# A nanobody against an ArsR-type helix-turn-helix protein

Our target is an HTH ArsR-type domain-containing protein from Spirosoma, or possibly one domain of it.

Target sequence: MEFFDQGEISRLASLMKAVGHPLRVQIVGILAQERLVSIPTLQNHLPSIDQFVLYSNLSFLHEKKILKKHRKGREIYYSLTDNMINDGIALFSLSKLVKPTIHS

The site is mostly helical, with contributions from strands and loops, and we approach it with a nanobody.

Starting binder: EVQLQASGGGLVQAGGSLRLSCAASGRITSNYSIAWFRQAPGKEREFVTAIALADGRTSYTDSVKGRFTISRDNAKNTVYLEMNSLKPEDTAVYYCATAETRKVNGYYTLLDDIYWGQGTQVTVSS

This is the structural model for those sequences.
């Protein structure tokens, strides 16, 4: 059984299942771009999302080891885990996730 | 510590109504928000609605807008969820939850982890 590593297949399937939600894709995408982001900054990127919805999804992604949680003083920050940095770059290379060009 | 007690669940026919209560004890002040979440068997816990205690601002998930109303007792740490036009897909264990929140750039944001209460079962038969 050399063609597929069944452990890696299972790990990738679990990752896809966990991130397979529009808001979670947005969160991962923001963190892939900005690396270390506070909850208020995440909320500014997602102004239509209720704060409990945002936090419950951050907590879920943290439990699934997709995000790391950092407490700096009175603020909570999130970043992608090392594993997710590699996998996230691959997932977000799909053309459908590329942001359109915006003129300021 | 904060303790939350959700109550008022039960069995109801589709199209019916229920009122859930969330009583909070302990140190709940105006800088907190209270939310309702629900979890159906085999599914993730999902957000339903929330109210900020500082100014009464509310939010609702799309699937319950126009059917559910969150409100608070102005004098107490008690929040109500009035559920109307209930559907079988509203069947779930309903949890109330609370977190300390702060208004940042016009949006409420959580300062700390969510604190969960015990749930109450709502069953909607077709």
């Amino acid at each position: 059984m050399e063609f597929f590593d069944q452990g890696e297949i299972s790990r990738l399937a679990s990752l896809m299942k966990a991130v397979g939600h529009p808001l979670r894709v947005q969160i991962v995408g923001i963190l892939a771009q900005e690396r270390l982001v506070s909850i208020p900054t995440l909320q500014n990127h997602l102004p239509s999302i209720d704060q409990f919805v945002l936090y419950s999804n951050l907590s879920f992604l943290h439990e699934k080891k997709i995000l790391k949680k950092h407490r700096k003083g009175r603020e909570i920050y999130y970043s992608l885990t090392d594993n997710m940095i590699n996998d996230g770059i691959a997932l977000f290379s799909l053309s459908k996730l590329v942001k359109p060009t915006i003129h300021s | 510590e904060v303790q939350l007690q959700a109550s008022g669940g039960g069995l109801v026919q589709a199209g019916g109504s229920l009122r859930l209560s969330c009583a909070a004890s302990g140190r709940i002040t105006s800088n907190y928000s209270i939310a309702w979440f629900r979890q159906a068997p085999g599914k993730e816990r999902e957000f339903v609605t929330a109210i900020a205690l500082a100014d009464g601002r509310t939010s609702y998930t799309d699937s319950v807008k126009g059917r559910f109303t969150i409100s608070r007792d102005n004098a107490k740490n008690t929040v109500y969820l009035e559920m109307n036009s209930l559907k079988p897909e509203d069947t779930a264990v309903y949890y109330c939850a609370t977190a300390e929140t702060r208004k940042v750039n016009g949006y409420y944001t959580l300062l700390d982890d969510i604190y969960w209460g015990q749930g109450t079962q709502v069953t909607v038969s077709s």

Numbering runs sequentially along each chain, without an antibody scheme. The target's helices present Pro40, Gln51, Phe52 and Tyr55, its loops Pro47 and Asp50, and its strands Lys69, Arg71 and Glu75. Every structure and binding outcome here is a prediction, with no measured affinity behind it. All edits are to the binder, and each variant is built on the running best and compared with it.

## CDR1 and its neighboring loops

We begin with S33M/S59H/T101D. Ser33 in CDR1 rests against target Phe52, Ser59 in CDR2 hydrogen-bonds to target Asp50, and Thr101 in CDR3 grazes target Gln51. The result is a predicted loss. No reliable pose emerges, so losing the serine's hydrogen bond is only a candidate explanation.

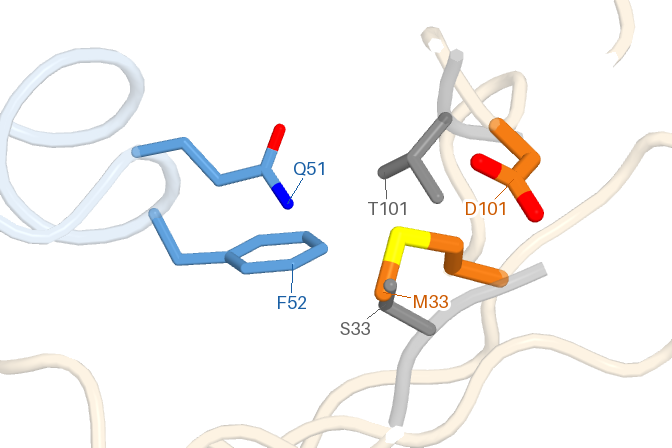
S33M and T101D beside target Gln51 and Phe52, with old side chains in gray, new ones in orange and target residues in blue. Each close-up shows one of several predicted models, with close polar atoms joined by dashes; the discussion ignores those that don't recur across predictions.

In I34P/Y107F/T109P, CDR1's Ile34 starts out brushing target Phe52, while CDR3's Tyr107 and Thr109 lie against target Pro47 and Pro40, respectively. The modelled interaction gets much weaker, and the binder's placement is uncertain. Proline restricts the backbone and lacks an amide hydrogen, so either new proline could distort its loop.

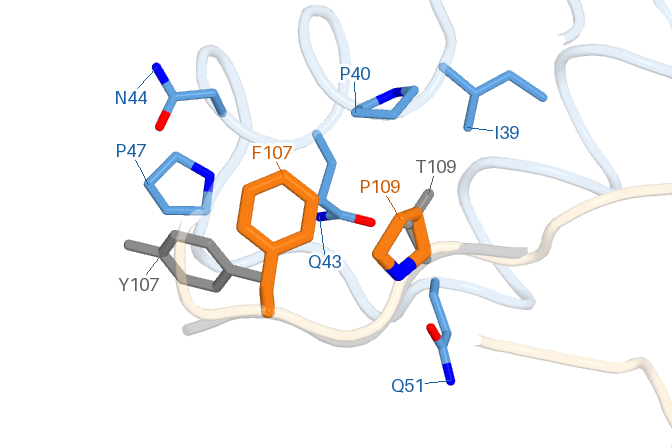
T109P and Y107F near target Pro40, Gln43 and Pro47.

Now take S33T/L111M. Ser33 contacts target Phe52, and Leu111 in CDR3 just reaches target Arg74. This pair is computed to be unfavorable. Both new residues keep those contacts; elsewhere, binder Thr109 picks up target Ile39, and framework Phe37 loses target Ser56. That exchange does not clearly explain the loss.

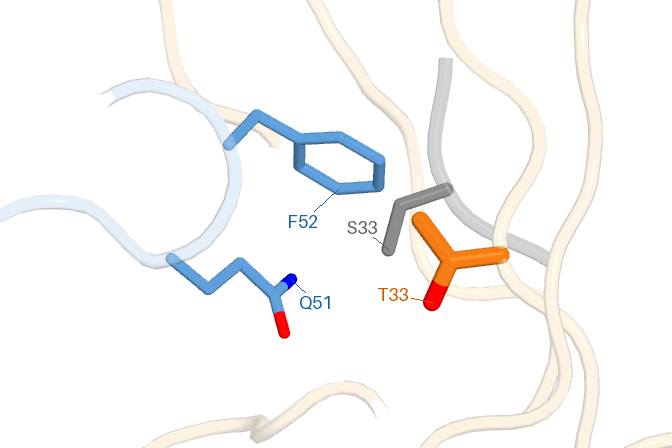
S33T beside target Gln51 and Phe52.

## CDR3 and the aromatic helix

T101I/N105A/L110R stays within CDR3. Thr101 and Asn105 skim target Gln51 and Asn44, whereas Leu110 nestles among target Gln51, Phe52 and Tyr55. We get a large predicted loss, with no dependable pose. A charge at this largely nonpolar contact is a plausible cause, though the edits are not separated.

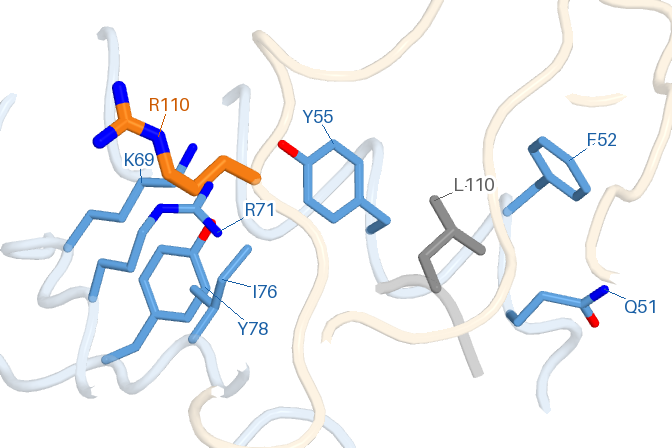
L110R, laid onto the earlier design's pose, with target Gln51, Phe52 and Tyr55.

L110F/D112N changes the same leucine along with CDR3's Asp112, which forms a salt bridge with target Arg71. The modelled interaction weakens. Phe110 keeps the leucine's partners, but Asn112 hardly reaches the arginine, and binder Ala99 loses target Phe52. The missing charge pair, the bulkier ring or both may be responsible.

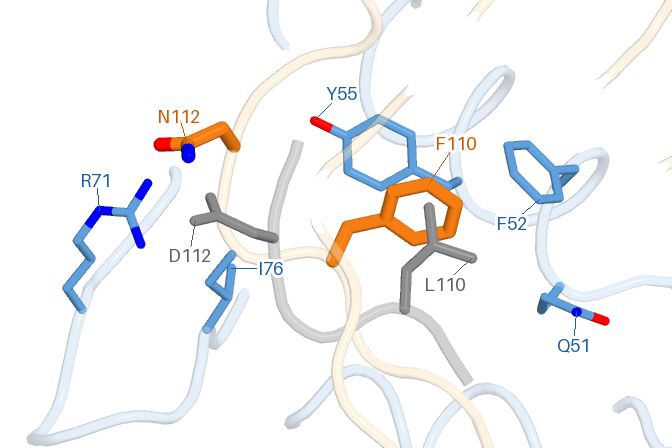
L110F and D112N with target Phe52, Tyr55 and Arg71.

Consider S33F/A99F/T109L. Ser33 and CDR3's Ala99 both touch target Phe52, and Thr109 meets target Pro40. The combination is computed to be strongly unfavorable, and its geometry is unresolved. One reading is that small binder residues leave room for the target's ring, and phenylalanines compete for that space.

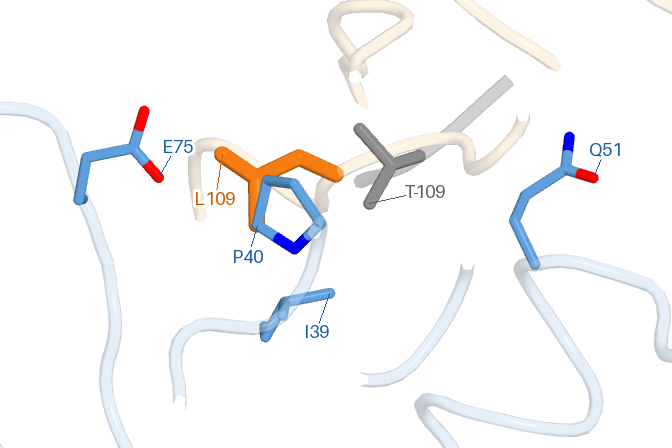
T109L, laid onto the earlier design's pose, near target Ile39 and Pro40.

A99P/N105Y/D112Q replaces the alanine against target Phe52, the asparagine grazing target Asn44 and the aspartate paired with target Arg71. The predicted loss is large. We have no trustworthy pose, but glutamine cannot preserve a salt bridge, and proline may bend the base of CDR3.

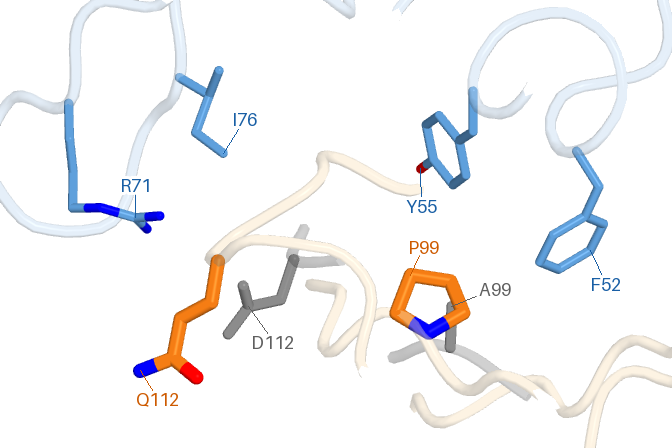
D112Q and A99P with target Phe52, Tyr55 and Arg71.

With A99K/Y107K/Y108F, the outgoing CDR3 residues contact target Phe52, Pro47 and Gln51, in that order. The modelled interaction becomes far weaker, and no clear arrangement appears. Lysine may be too long and too charged for the alanine's place, although the other edits could contribute.

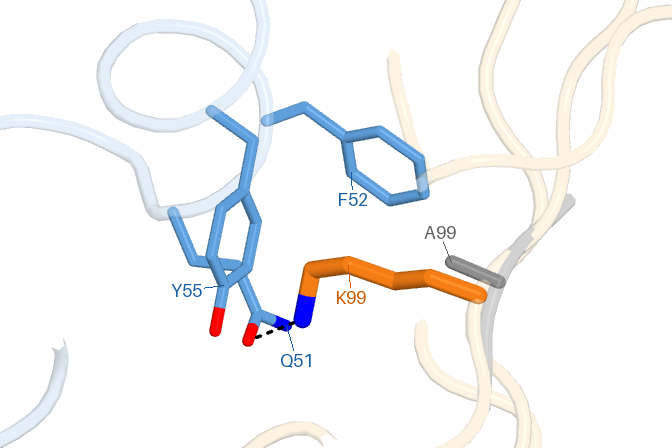
A99K beside target Gln51, Phe52 and Tyr55.

Next is A35L/Y107S/D113I. Ala35 in CDR1 touches target Phe52, and Tyr107 target Pro47; Asp113 in CDR3 hydrogen-bonds to target Tyr55 and pairs with target Lys69. Here we see a predicted loss. The new contacts are uncertain, but isoleucine can supply neither polar interaction, and leucine may crowd the target's phenylalanine.

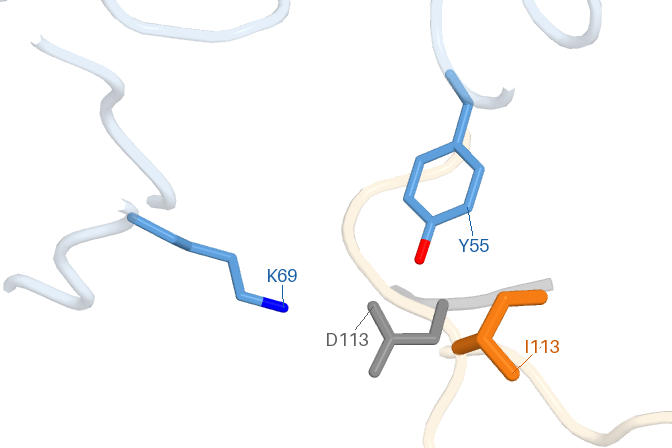
D113I with target Tyr55 and Lys69.

L110Q/D113P alters that same aspartate and the leucine lying against target Gln51, Phe52 and Tyr55. It is computed to be highly unfavorable, with no credible pose. Giving up nonpolar packing and a salt bridge together probably undermines this stretch of CDR3.

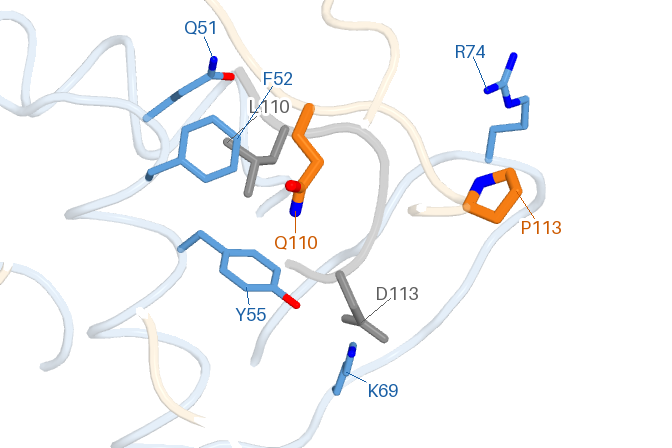
L110Q and D113P among target Gln51, Phe52, Tyr55 and Lys69.

## CDR3 along the target's prolines

In V104P/Y107L, CDR3's Val104 lightly touches target Pro40, and Tyr107 leans on target Pro47. The predicted interaction is essentially unchanged, so the starting design remains the running best. Pro104 keeps the glancing contact, while Leu107 meets target Gln43 as well as Pro47. This edge apparently tolerates some nonpolar replacements.

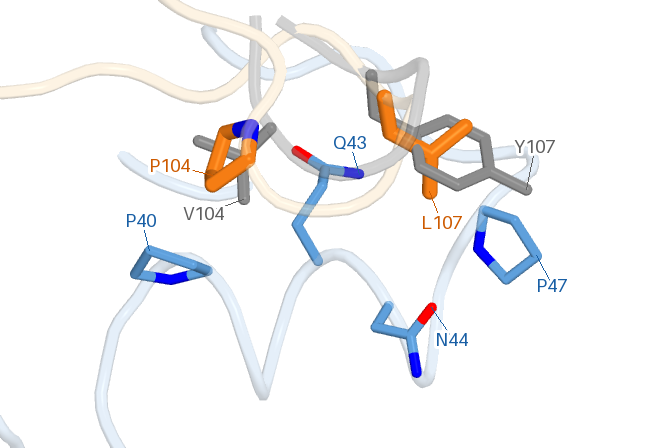
Y107L and V104P with target Pro40, Gln43 and Pro47.

Y108R/T109H/L110I changes consecutive residues: Tyr108 against target Gln51, Thr109 against target Pro40, and Leu110 against target Gln51, Phe52 and Tyr55. This brings a predicted gain, and all three edits enter the running best. Arg108 and Ile110 retain their predecessors' partners, while His109 spreads across target Ile39, Pro40 and Gln43. Binder Tyr107 also reaches target Asn44, and binder Asp112 adds a backbone hydrogen bond to target Tyr55. The loop may sit more snugly, with histidine's ring covering more surface and isoleucine preserving nonpolar packing, but no single edit can take the credit.

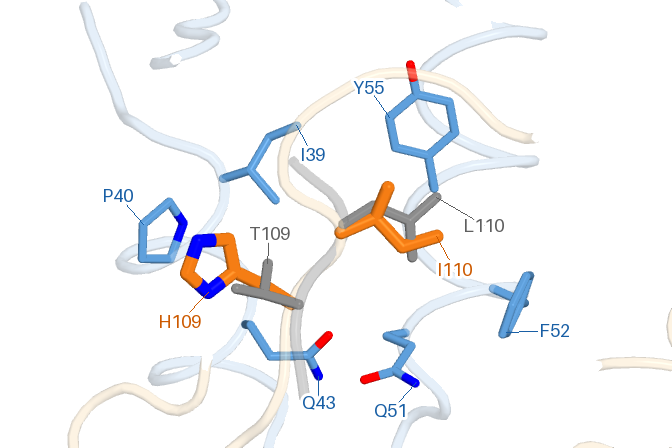
L110I and T109H with target Ile39, Pro40, Gln43, Phe52 and Tyr55.

## Around target Phe52 and its polar neighbors

On this new background comes A99F/D113I. Ala99 adjoins target Phe52, and Asp113 now engages target Arg71 as well as Tyr55 and Lys69. The modelled interaction weakens sharply, leaving no reliable pose. Crowding of the target's ring and removal of the acid are both reasonable suspects.

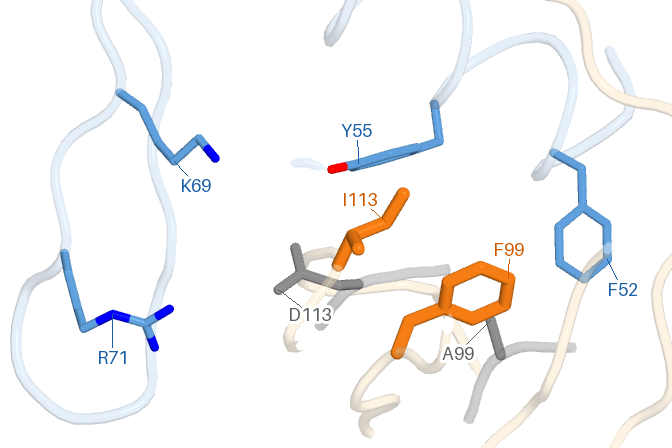
D113I and A99F with target Phe52, Tyr55, Lys69 and Arg71.

A50L/S59E takes us to CDR2, where binder Ala50 touches target Phe52 and Ser59 hydrogen-bonds to target Asp50. A large predicted loss follows. The complex is too uncertain to read, but glutamate could repel the target's aspartate, and leucine may not fit beside the ring.

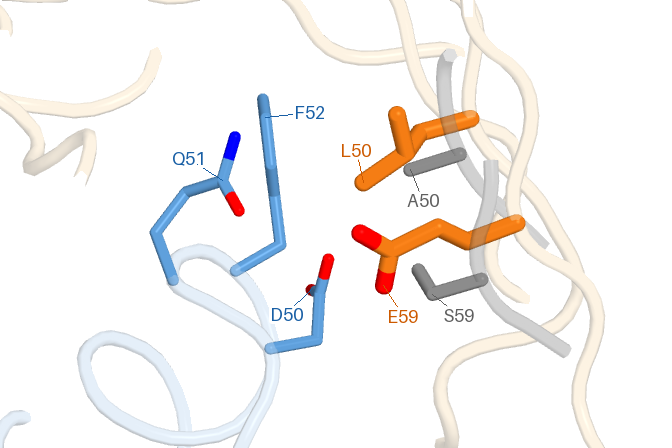
A50L and S59E facing target Asp50, Gln51 and Phe52.

For A99F/V104K/Y107V, the existing contacts are Ala99 with target Phe52, Val104 with target Pro40, and Tyr107 with target Asn44 and Pro47. The set is computed to be very unfavorable, and the binder has no settled placement. Every variant replacing Ala99 shares this result, suggesting tight space there, though none changes it alone.

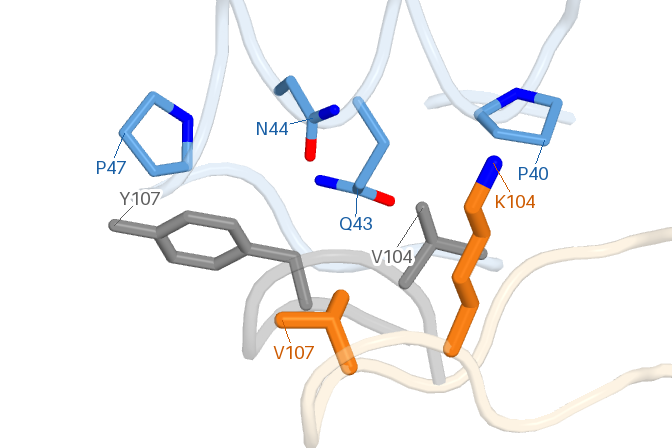
Y107V and V104K near target Pro40, Asn44 and Pro47.

We turn to I110E/D113S. Binder Ile110 sits against target Gln51, Phe52 and Tyr55, while binder Asp113 hydrogen-bonds to target Tyr55 and forms salt bridges with target Lys69 and Arg71. The variant shows a steep predicted loss, and its new contacts cannot be placed with confidence. Glutamate probably suits the nonpolar patch poorly, and serine lacks the charge for those salt bridges, so either edit could contribute.

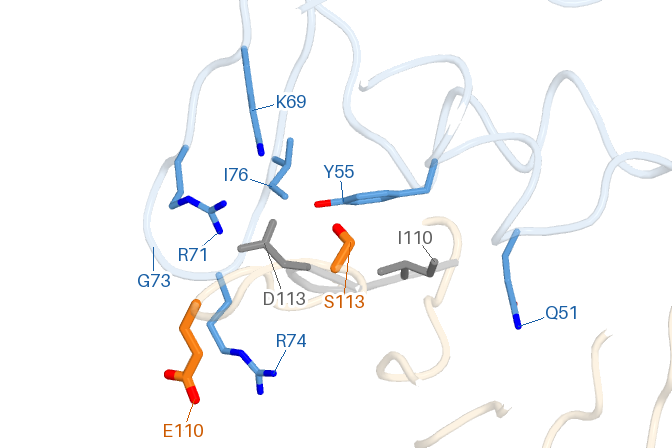
I110E and D113S, laid onto the earlier design's pose, with target Gln51, Tyr55, Lys69 and Arg71.

S59L/V104L puts leucine in place of the serine bonded to target Asp50 and the valine resting on target Pro40. The modelled interaction gets much weaker. Without a dependable pose, we can only infer that the target's aspartate prefers a small hydrogen-bond donor, which also fits the histidine and glutamate variants at position 59.

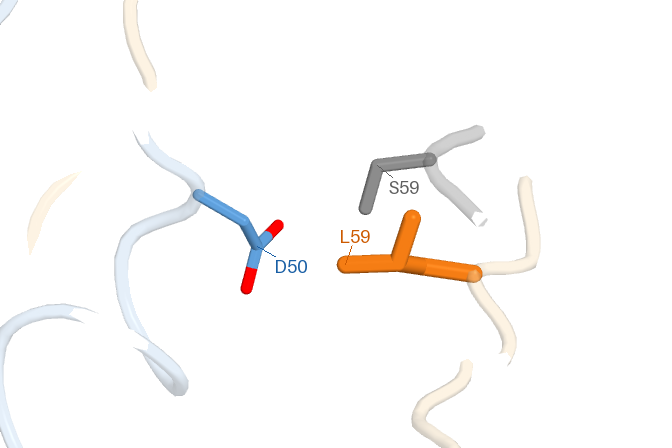
S59L beside target Asp50.

## The later part of CDR3, with CDR1

I34M/L111I concerns residues in light contact: Ile34 with target Phe52, and Leu111 with target Arg74 and Ile76. The pair is computed to be favorable, and both edits join the running best. Met34 and Ile111 still only graze those partners, with Ile111 also brushing target Arg71. Binder Arg102 now sits near target Arg74, bringing like charges together. These contacts do not explain the gain; better packing within the nanobody is one possibility.

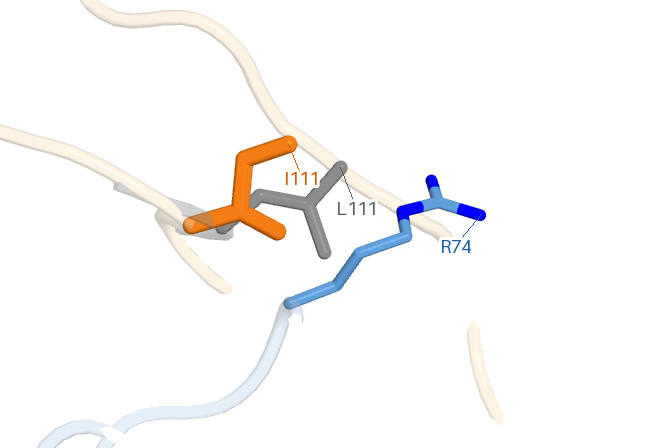
L111I beside target Arg74.

In Y107G/I114Y, Tyr107 starts against target Pro47, and CDR3's Ile114 against target Phe52 and Tyr55. The outcome is a large predicted loss. Gly107 makes no consistent contact, while Tyr114 lies against target Tyr55 and forms a backbone hydrogen bond with it, but leaves Phe52. The pose shifts: binder Ala35 and Phe37 also lose that ring, and binder Ser33 loses a hydrogen bond to target Gln51. The larger tyrosine, a loop loosened by glycine, or both may unseat the binder.

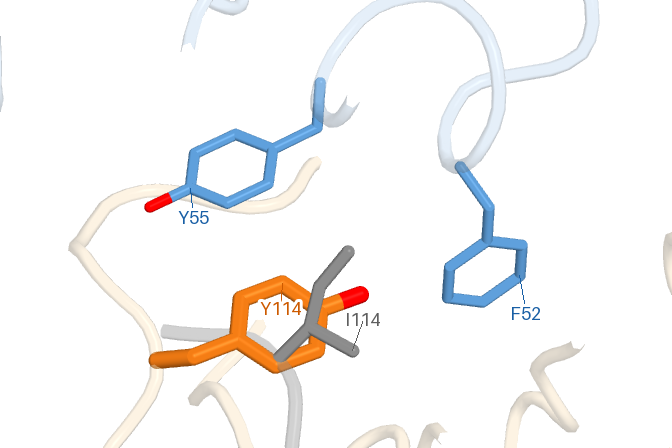
I114Y with target Phe52 and Tyr55.

## What this target wants from a binder

The overall best design carries I34M/Y108R/T109H/L110I/L111I. It shows a large predicted gain over the start, with moderate confidence in the modelled interface.

Final binder: EVQLQASGGGLVQAGGSLRLSCAASGRITSNYSMAWFRQAPGKEREFVTAIALADGRTSYTDSVKGRFTISRDNAKNTVYLEMNSLKPEDTAVYYCATAETRKVNGYRHIIDDIYWGQGTQVTVSS

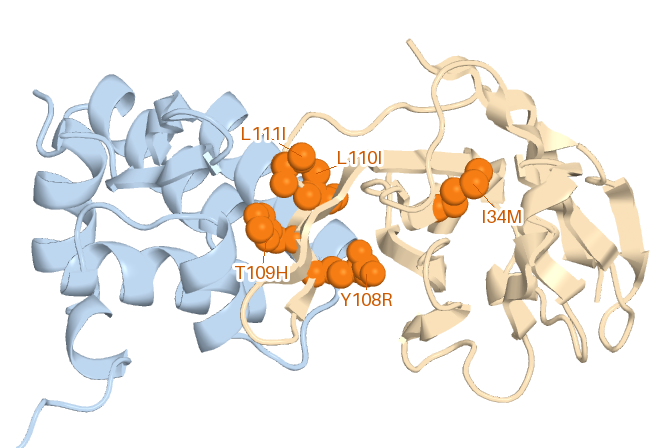
The whole final complex, with the target in pale blue, the binder in pale orange and side chains that differ from the start as orange spheres.

The predictions favor a close-fitting pocket around target Phe52. The binder builds it from small residues, Ser33, Ala35, Ala50 and Ala99, the framework rings Phe37 and Phe47, and the aliphatic Ile110 and Ile114, which also cover target Tyr55.

Around that pocket, they favor matched polar partners: a small donor at binder position 59 for target Asp50, and acids at 112 and 113 for target Arg71, Lys69 and Tyr55. Binder Glu44 and Arg102 pair with target Arg24 and Glu75, though no variant tests them. Along the target's prolines, binder Val104, Tyr107 and His109 supply packing surface, with some apparent latitude at 104 and 107.

Since the edits come in groups, advice on any single position remains an inference. The predictions argue against bulk in the pocket's small positions, polar or charged residues at 110, and removing the CDR3 acids. They favor keeping that core chemistry while adjusting side-chain shape nearby, particularly from binder position 108 to 111.